Student: The target is a recombinase domain-containing protein from unclassified Massilia, possibly just one domain: MTKEITPKLAHFAAMNAIKIARADKFALSLQAQIEELKASELTPHQMAHELNERGYRTPRRHYWTYKSVQDVCARLDAITKTAVDTANAADATTSF

The starting design is an 81-residue minibinder: SIAAQARRAEQLFKRLVVAVLLQRHGRISAADVDRVRASVTAGLASLSPGVRDAVIVEIDNLLRDPDGDPESDRNSRAFLQ

Predicted structure:
């Protein structure tokens, strides 16, 4: 009953997980640019202008706006928190 | 149930995919990814043995080629998303 279904179930679960993570992947692909612009003390409006001038677009091929810059920055902040939590969990997971 | 096992496997794979992405971007170490993989493997305890073995194979495949997202085409494709 489960013989041929089991490998397909695991494969589809892996594919679905990758699709769900694509927004994080996109944000990480711009992390260096975002950090550079923040280090130059640009406002979100100035950051959007600079990303557009450099030829970057959002995943849906729109120009960057103040709001889309804020959104990607918030996502990168959340990713950074996840990275810290992952590293700390590795240090703290003595129990299993 | 099979549906519950599918949801659990997806949650565990998602955690591993994010960890691999973080490692590739230098945010966590390869050792951190190994610890996440071990945690994910332990979390598979709720699955039947046959399902668990199949999931372990897919974890090994994932670690070999984690970049399987066809829509991550460098901000260039209009049909992304």
């Amino acid at each position: 009953m489960t013989k041929e279904i089991t490998p397909k179930l695991a494969h589809f679960a892996a594919m679905n997980a990758i699709k769900i993570a694509r927004a994080d992947k996109f944000a990480l692909s711009l992390q260096a640019q975002i950090e550079e612009l923040k280090a130059s003390e640009l406002t979100p409006h100035q950051m959007a202008h600079e990303l557009n001038e450099r030829g970057y677009r959002t995943p849906r091929r729109h120009y960057w706006t103040y709001k889309s810059v804020q959104d990607v920055c918030a996502r990168l902040d959340a990713i950074t928190k996840t990275a810290v939590d992952t590293a700390n969990a590795a240090d703290a997971t003595t129990s299993f | 149930s099979i549906a519950a096992q599918a949801r659990r496997a997806e949650q565990l794979f998602k955690r591993l995919v994010v960890a691999v992405l973080l490692q590739r971007h230098g945010r966590i170490s390869a050792a951190d990814v190994d610890r996440v993989r071990a945690s994910v493997t332990a979390g598979l305890a709720s699955l039947s043995p046959g399902v668990r073995d199949a999931v372990i194979v897919e974890i090994d495949n994932l670690l070999r080629d984690p970049d399987g997202d066809p829509e991550s085409d460098r901000n260039s494709r209009a049909f992304l998303q």

How does it sit?

Tutor: Every structure and outcome here is computed, with no binding measured. The binder's first helix lays A6, E10, F13, K14, L21 and H25 along the target's helical stretch from L9 to L28. Binder loop residue R27 hydrogen-bonds to target Q31 and T80. Helix 2 meets target T86 and A90, and helix 3 meets target T6 and H11.

Student: Call the best design so far the parent. My claim for round one: the binder mutations F13->M, R27->E and N75->Q improve on it. Agree or disagree?

Tutor: Disagree; predicted binding is worse. The parent's F13 rests on target A14 and A17, its N75 on target F26, and its R27 supplies those hydrogen bonds. The variant cannot be placed reliably, and no single mutation can be blamed.

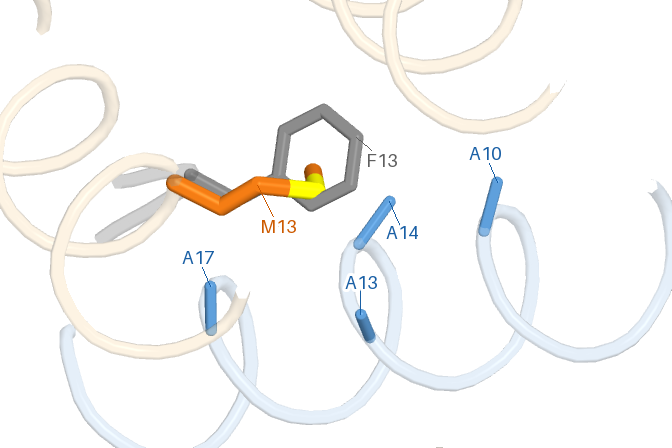
F13->M overlaid on the parent's pose near target A14 and A17, with the old side chain gray, the new one orange and target residues blue. The close-ups each come from a single predicted structure, whose polar contacts are dashed; the text counts only contacts that most of the models share.

Student: Is V55->L expected to increase affinity?

Tutor: No; little change is expected. On helix 3, valine grazes target A10, while leucine packs against it in a shifted pose. That contact brings no clear benefit, so valine stays.

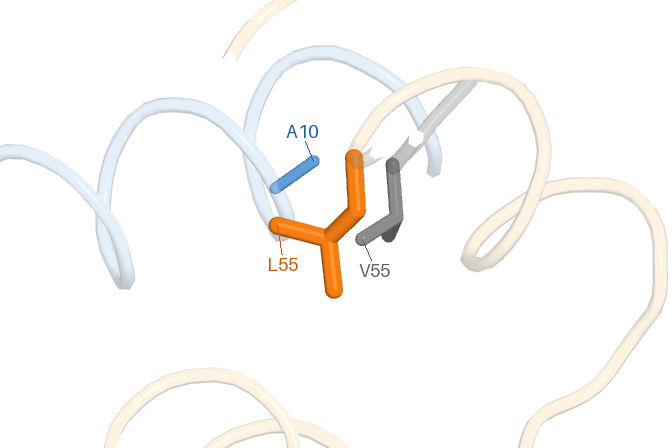
V55->L beside target A10.

Student: Will the target be bound less tightly after R35->E?

Tutor: Yes, less tightly, by prediction. This helix 2 arginine lies against target A90, and glutamate leaves the pose uncertain. Target D91 is nearby, so like charges may repel.

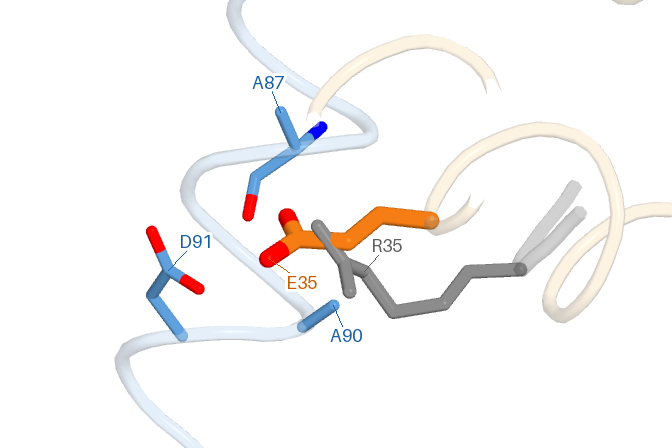
R35->E near target A87, A90 and D91.

Student: Suppose I claim E58->R makes a better binder.

Tutor: I disagree; it is predicted to bind worse. The helix 3 glutamate meets target H11, whereas arginine yields no dependable pose. A longer, positive side chain may suit that histidine poorly.

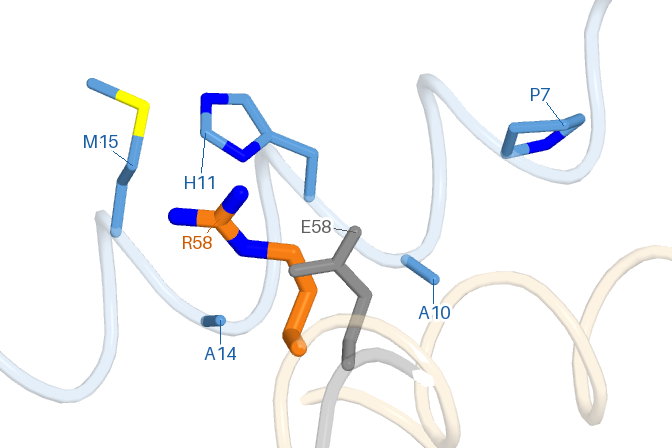
E58->R overlaid on the parent's pose near target A10, H11 and A14.

Student: Should A54->L raise affinity?

Tutor: No; a decrease is expected. Alanine on helix 3 skims target T6, P7 and A10. With leucine the placement is unsure, perhaps because the gap is too narrow for it.

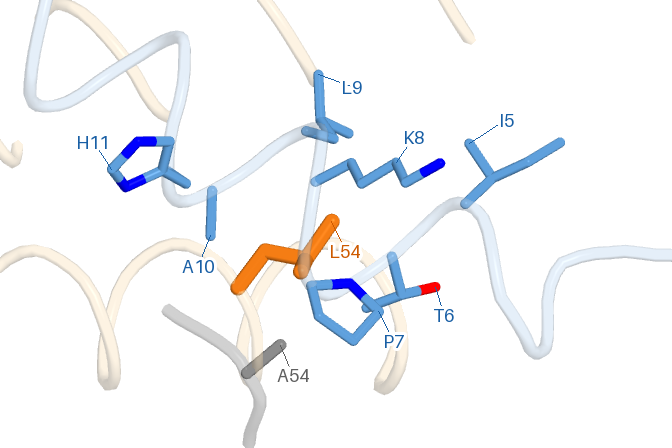
A54->L overlaid on the parent's pose near target T6, P7 and A10.

Student: Does E10->A loosen the hold?

Tutor: Yes, the modelled hold is looser. Glutamate on helix 1 lies across target A13 and N16. Alanine is probably too short to cover them, and no trustworthy pose emerges.

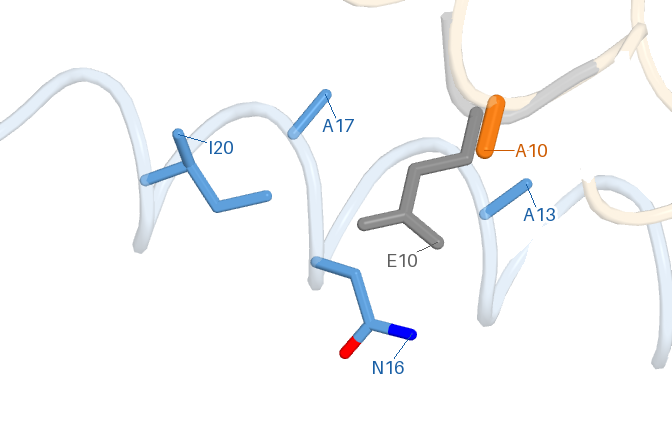
E10->A overlaid on the parent's pose near target A13 and N16.

Student: Claim: A6->L beats the parent. Agree?

Tutor: Agree; predicted binding is far better, and this becomes the parent. Both side chains contact target L9 from helix 1, but leucine plausibly buries more hydrophobic surface. The pose shifts too: binder I28 gains target T86, while binder V51 leaves target T6.

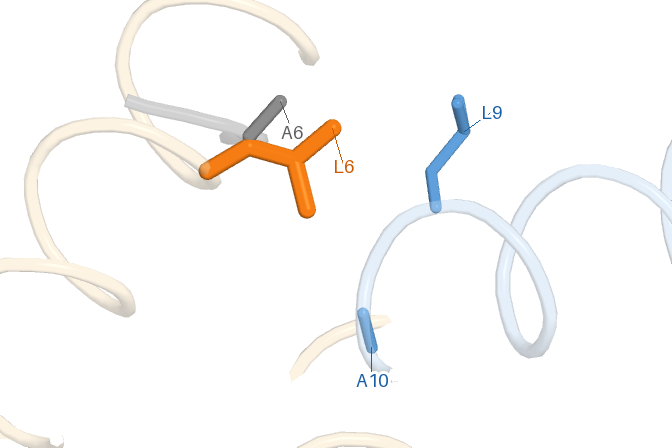
A6->L beside target L9 and A10.

Student: Are I2->E, K14->Q and V55->M together expected to increase affinity?

Tutor: Yes, an increase is expected, and all three carry forward. Binder I2 has no steady partner, but glutamate hydrogen-bonds to target T6. Glutamine keeps lysine's contacts with target A17 and I20, and methionine settles onto target A10, which valine only brushes. As the pose shifts, binder F13 trades target A13 for A17 and I18, binder V17 leaves target A21, and binder E58 leaves target A10. The credit cannot be divided.

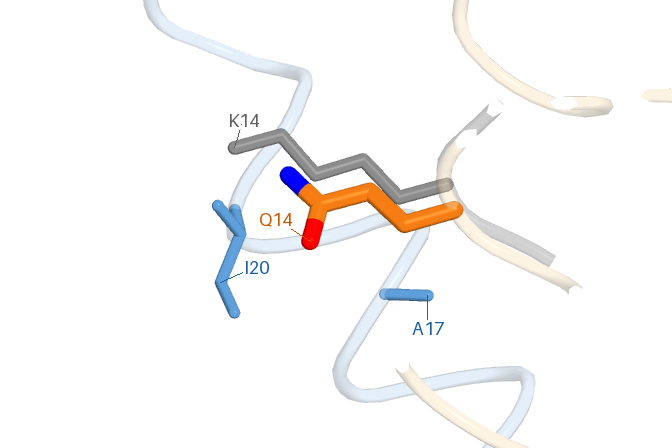
K14->Q beside target A17 and I20.

Student: Will binding be less tight after L6->W, Q14->M and L21->Y?

Tutor: Yes, far less tight in the prediction, with a different pose. Binder position 6 moves from target L9 and A10 to A13, A14 and I18, and position 14 from target A17 and I20 to I79 and T82. Position 21 leaves target K25 for a patch including L28 and I79, hydrogen-bonding to target T80. The added bulk may force helix 1 into a poorer alignment despite these new contacts.

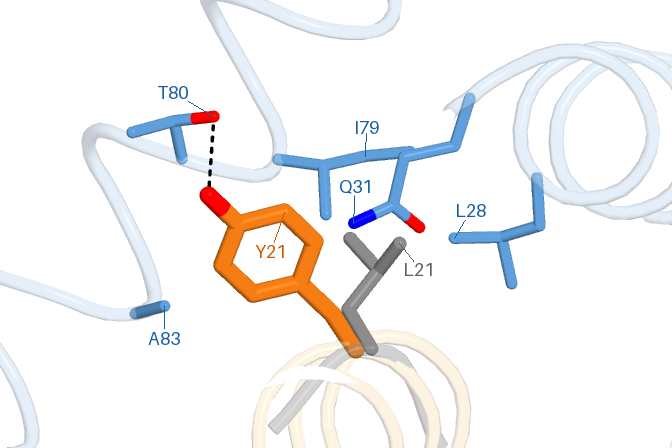
L21->Y near target L28, Q31, I79, T80 and A83, with the parent overlaid on the new pose.

Student: I claim I28->Q is an improvement. Do you agree?

Tutor: No; predicted binding is far worse. The loop isoleucine covers target A83 and T86, while glutamine finds no lasting contact. The pose shifts, and binder L22 also loses target A83. Nonpolar packing seems to steady this loop.

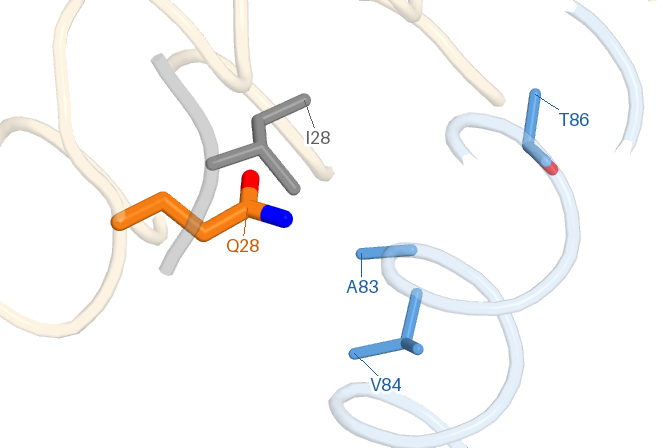
I28->Q near target A83, V84 and T86.

Student: Should we expect higher affinity from F13->L, Q14->N and V17->K?

Tutor: No; expect a large decrease. In the parent, these helix 1 residues together cover target A14, A17, I18 and I20; the variant has no reliable placement. Shrinking two side chains and adding a charge probably suits this hydrophobic strip badly.

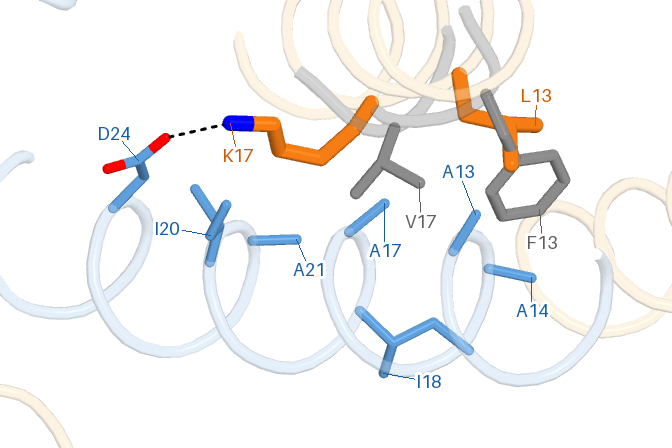
V17->K and F13->L near target A14, A17, I18 and A21.

Student: Is the target held less tightly after F13->L, M55->I and E58->L?

Tutor: Yes, far less tightly, as modelled, and the pose is unresolved. Leucine cannot reproduce binder E58's side-chain hydrogen bond to target H11, and the other mutations reshape side chains facing target A10, A14, A17 and I18. This round and the previous one share F13->L, but neither isolates it.

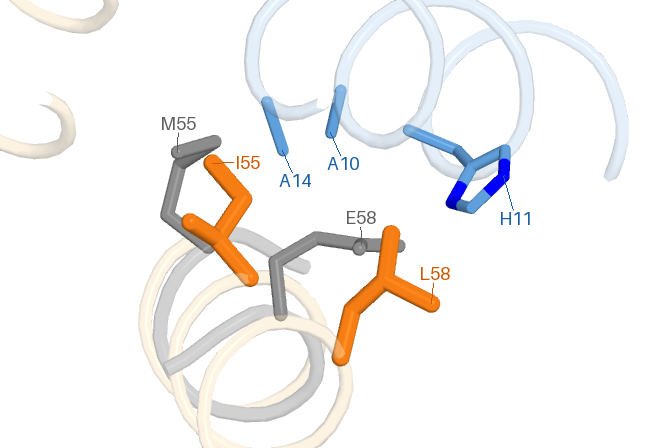
E58->L and M55->I overlaid on the parent's pose near target A10, H11 and A14.

Student: Claim: Q23->Y, H25->R and A54->M give a better binder. Agree or disagree?

Tutor: Disagree; computed binding is far worse. Position 23 has no steady contact either way. Arginine keeps target L28 and adds S29, and methionine presses on target P7 and A10, which alanine only skims. But the pose shifts, costing binder E2 its hydrogen bond to target T6, and binder Q14 and V17 their contacts with target A17 and I18. Those losses may outweigh the gains.

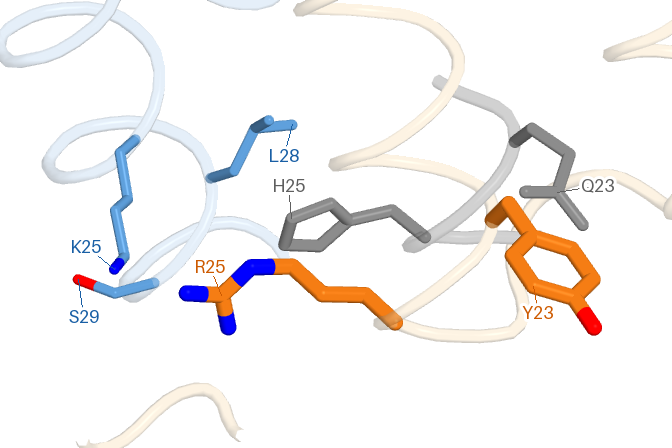
H25->R and Q23->Y with target K25, L28 and S29.

Student: Is Q14->Y expected to strengthen binding?

Tutor: Yes, a gain is expected, making this the parent. Glutamine contacts target A17 and I20; tyrosine lies on target I20 and A21 and hydrogen-bonds to D24. Its ring seems suited to the nonpolar patch, and its hydroxyl to the acid beyond. In the shifted pose, binder V18 and L22 gain target I79, though binder L22 and I28 lose target A83.

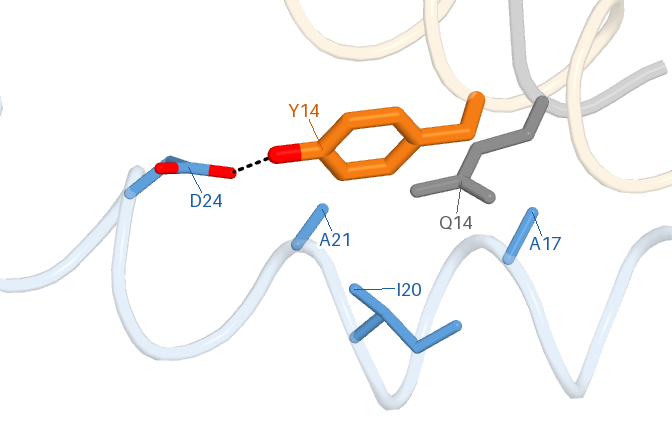
Q14->Y beside target A17, I20, A21 and D24.

Student: Will A19->L, L21->Y and A38->V weaken the hold?

Tutor: Yes, greatly, according to the prediction, which settles on no convincing pose. The binder's alanines lightly touch target A83 and A90, and its L21 rests on target K25. All three side chains grow, so crowding is plausible.

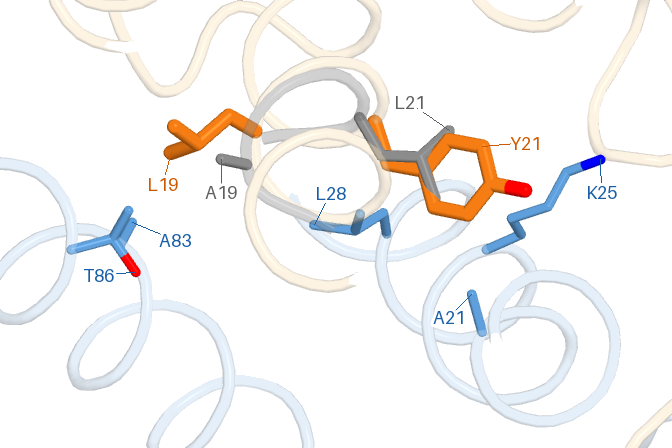
L21->Y and A19->L near target K25, L28 and A83.

Student: Would you agree that A38->F binds better than the parent?

Tutor: No; it is predicted to be about equal. From helix 2, phenylalanine reaches target A90 and T94, where alanine just grazes A90. There is apparently room but little reward, so alanine stays.

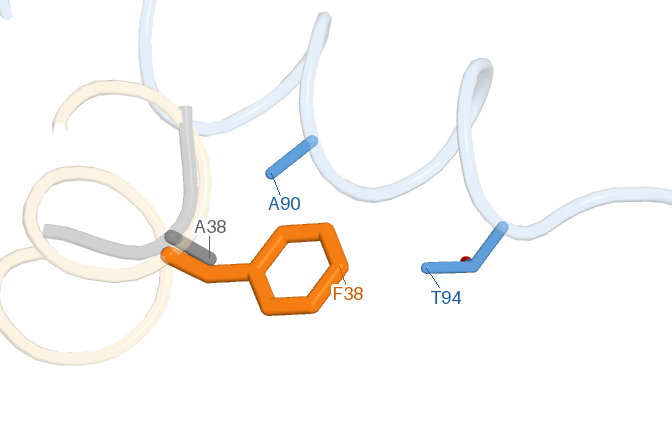
A38->F beside target A90 and T94.

Student: Is R27->S expected to raise affinity?

Tutor: No real change is expected, so arginine stays. It hydrogen-bonds to target Q31 and T80 and forms salt bridges with target E35 and D77, whereas serine hardly reaches target A83. Binder L22 and I28 regain target A83 while other packing is lost. The contacts don't explain the tie.

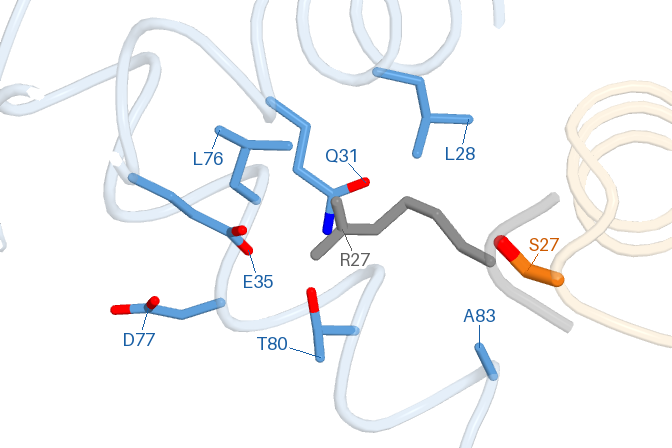
R27->S near target Q31, E35, D77, T80 and A83.

Student: Will the target be bound less tightly after R35->K?

Tutor: No, about equally tightly in the prediction, and the parent is kept. Both residues contact target A87 and form a salt bridge with target D91. Given the glutamate result, positive charge appears to be what matters.

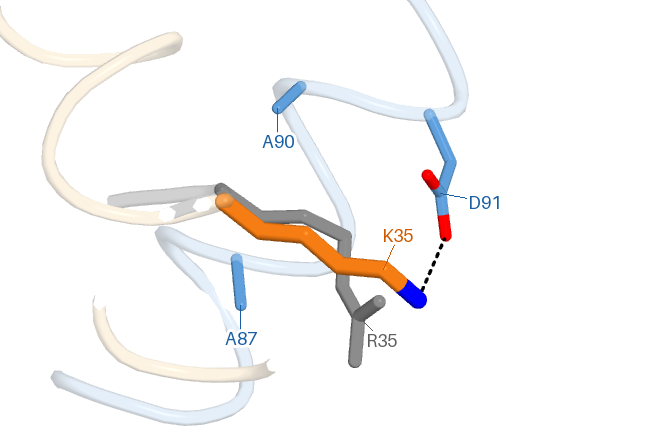
R35->K beside target A87, A90 and D91.

Student: Which design is best overall?

Tutor: The one carrying I2->E, A6->L, K14->Y (by way of glutamine) and V55->M. It has a confidently modelled interface and is predicted to bind far better than the start: SEAAQLRRAEQLFYRLVVAVLLQRHGRISAADVDRVRASVTAGLASLSPGVRDAMIVEIDNLLRDPDGDPESDRNSRAFLQ

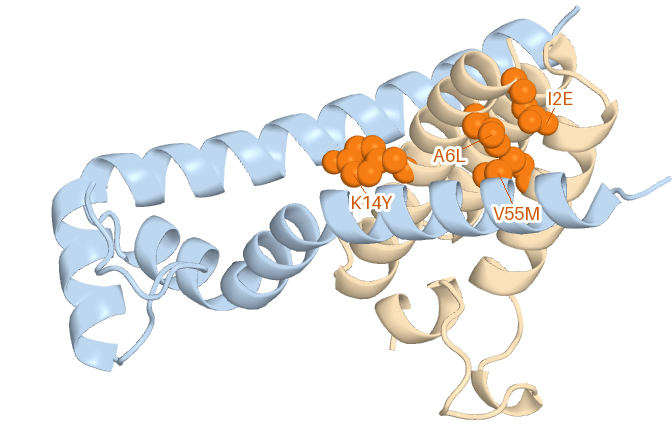
The final complex, with the target pale blue, the binder pale orange and side chains that differ from the start as orange spheres.

Student: So what does this target want from a binder?

Tutor: The predictions favor a largely hydrophobic face on helix 1. The clearest gains are leucine at 6 against target L9, and tyrosine at 14 spanning target I20, A21 and D24. They also favor keeping glutamate at 10 by target N16, glutamate at 58 by target H11, isoleucine at 28, and a positive charge at 35 facing target D91. Binder E2, F13, V17, L21 and M55 sit in the interface too, though their support comes from combined mutations. Binder R27 is replaceable despite its many contacts.

Avoid reversing the charge at 35 or 58, trimming 10, making 28 polar or enlarging 54. Be wary of combinations that shrink 13 or enlarge 21, and judge any new contact by what it displaces along helix 1.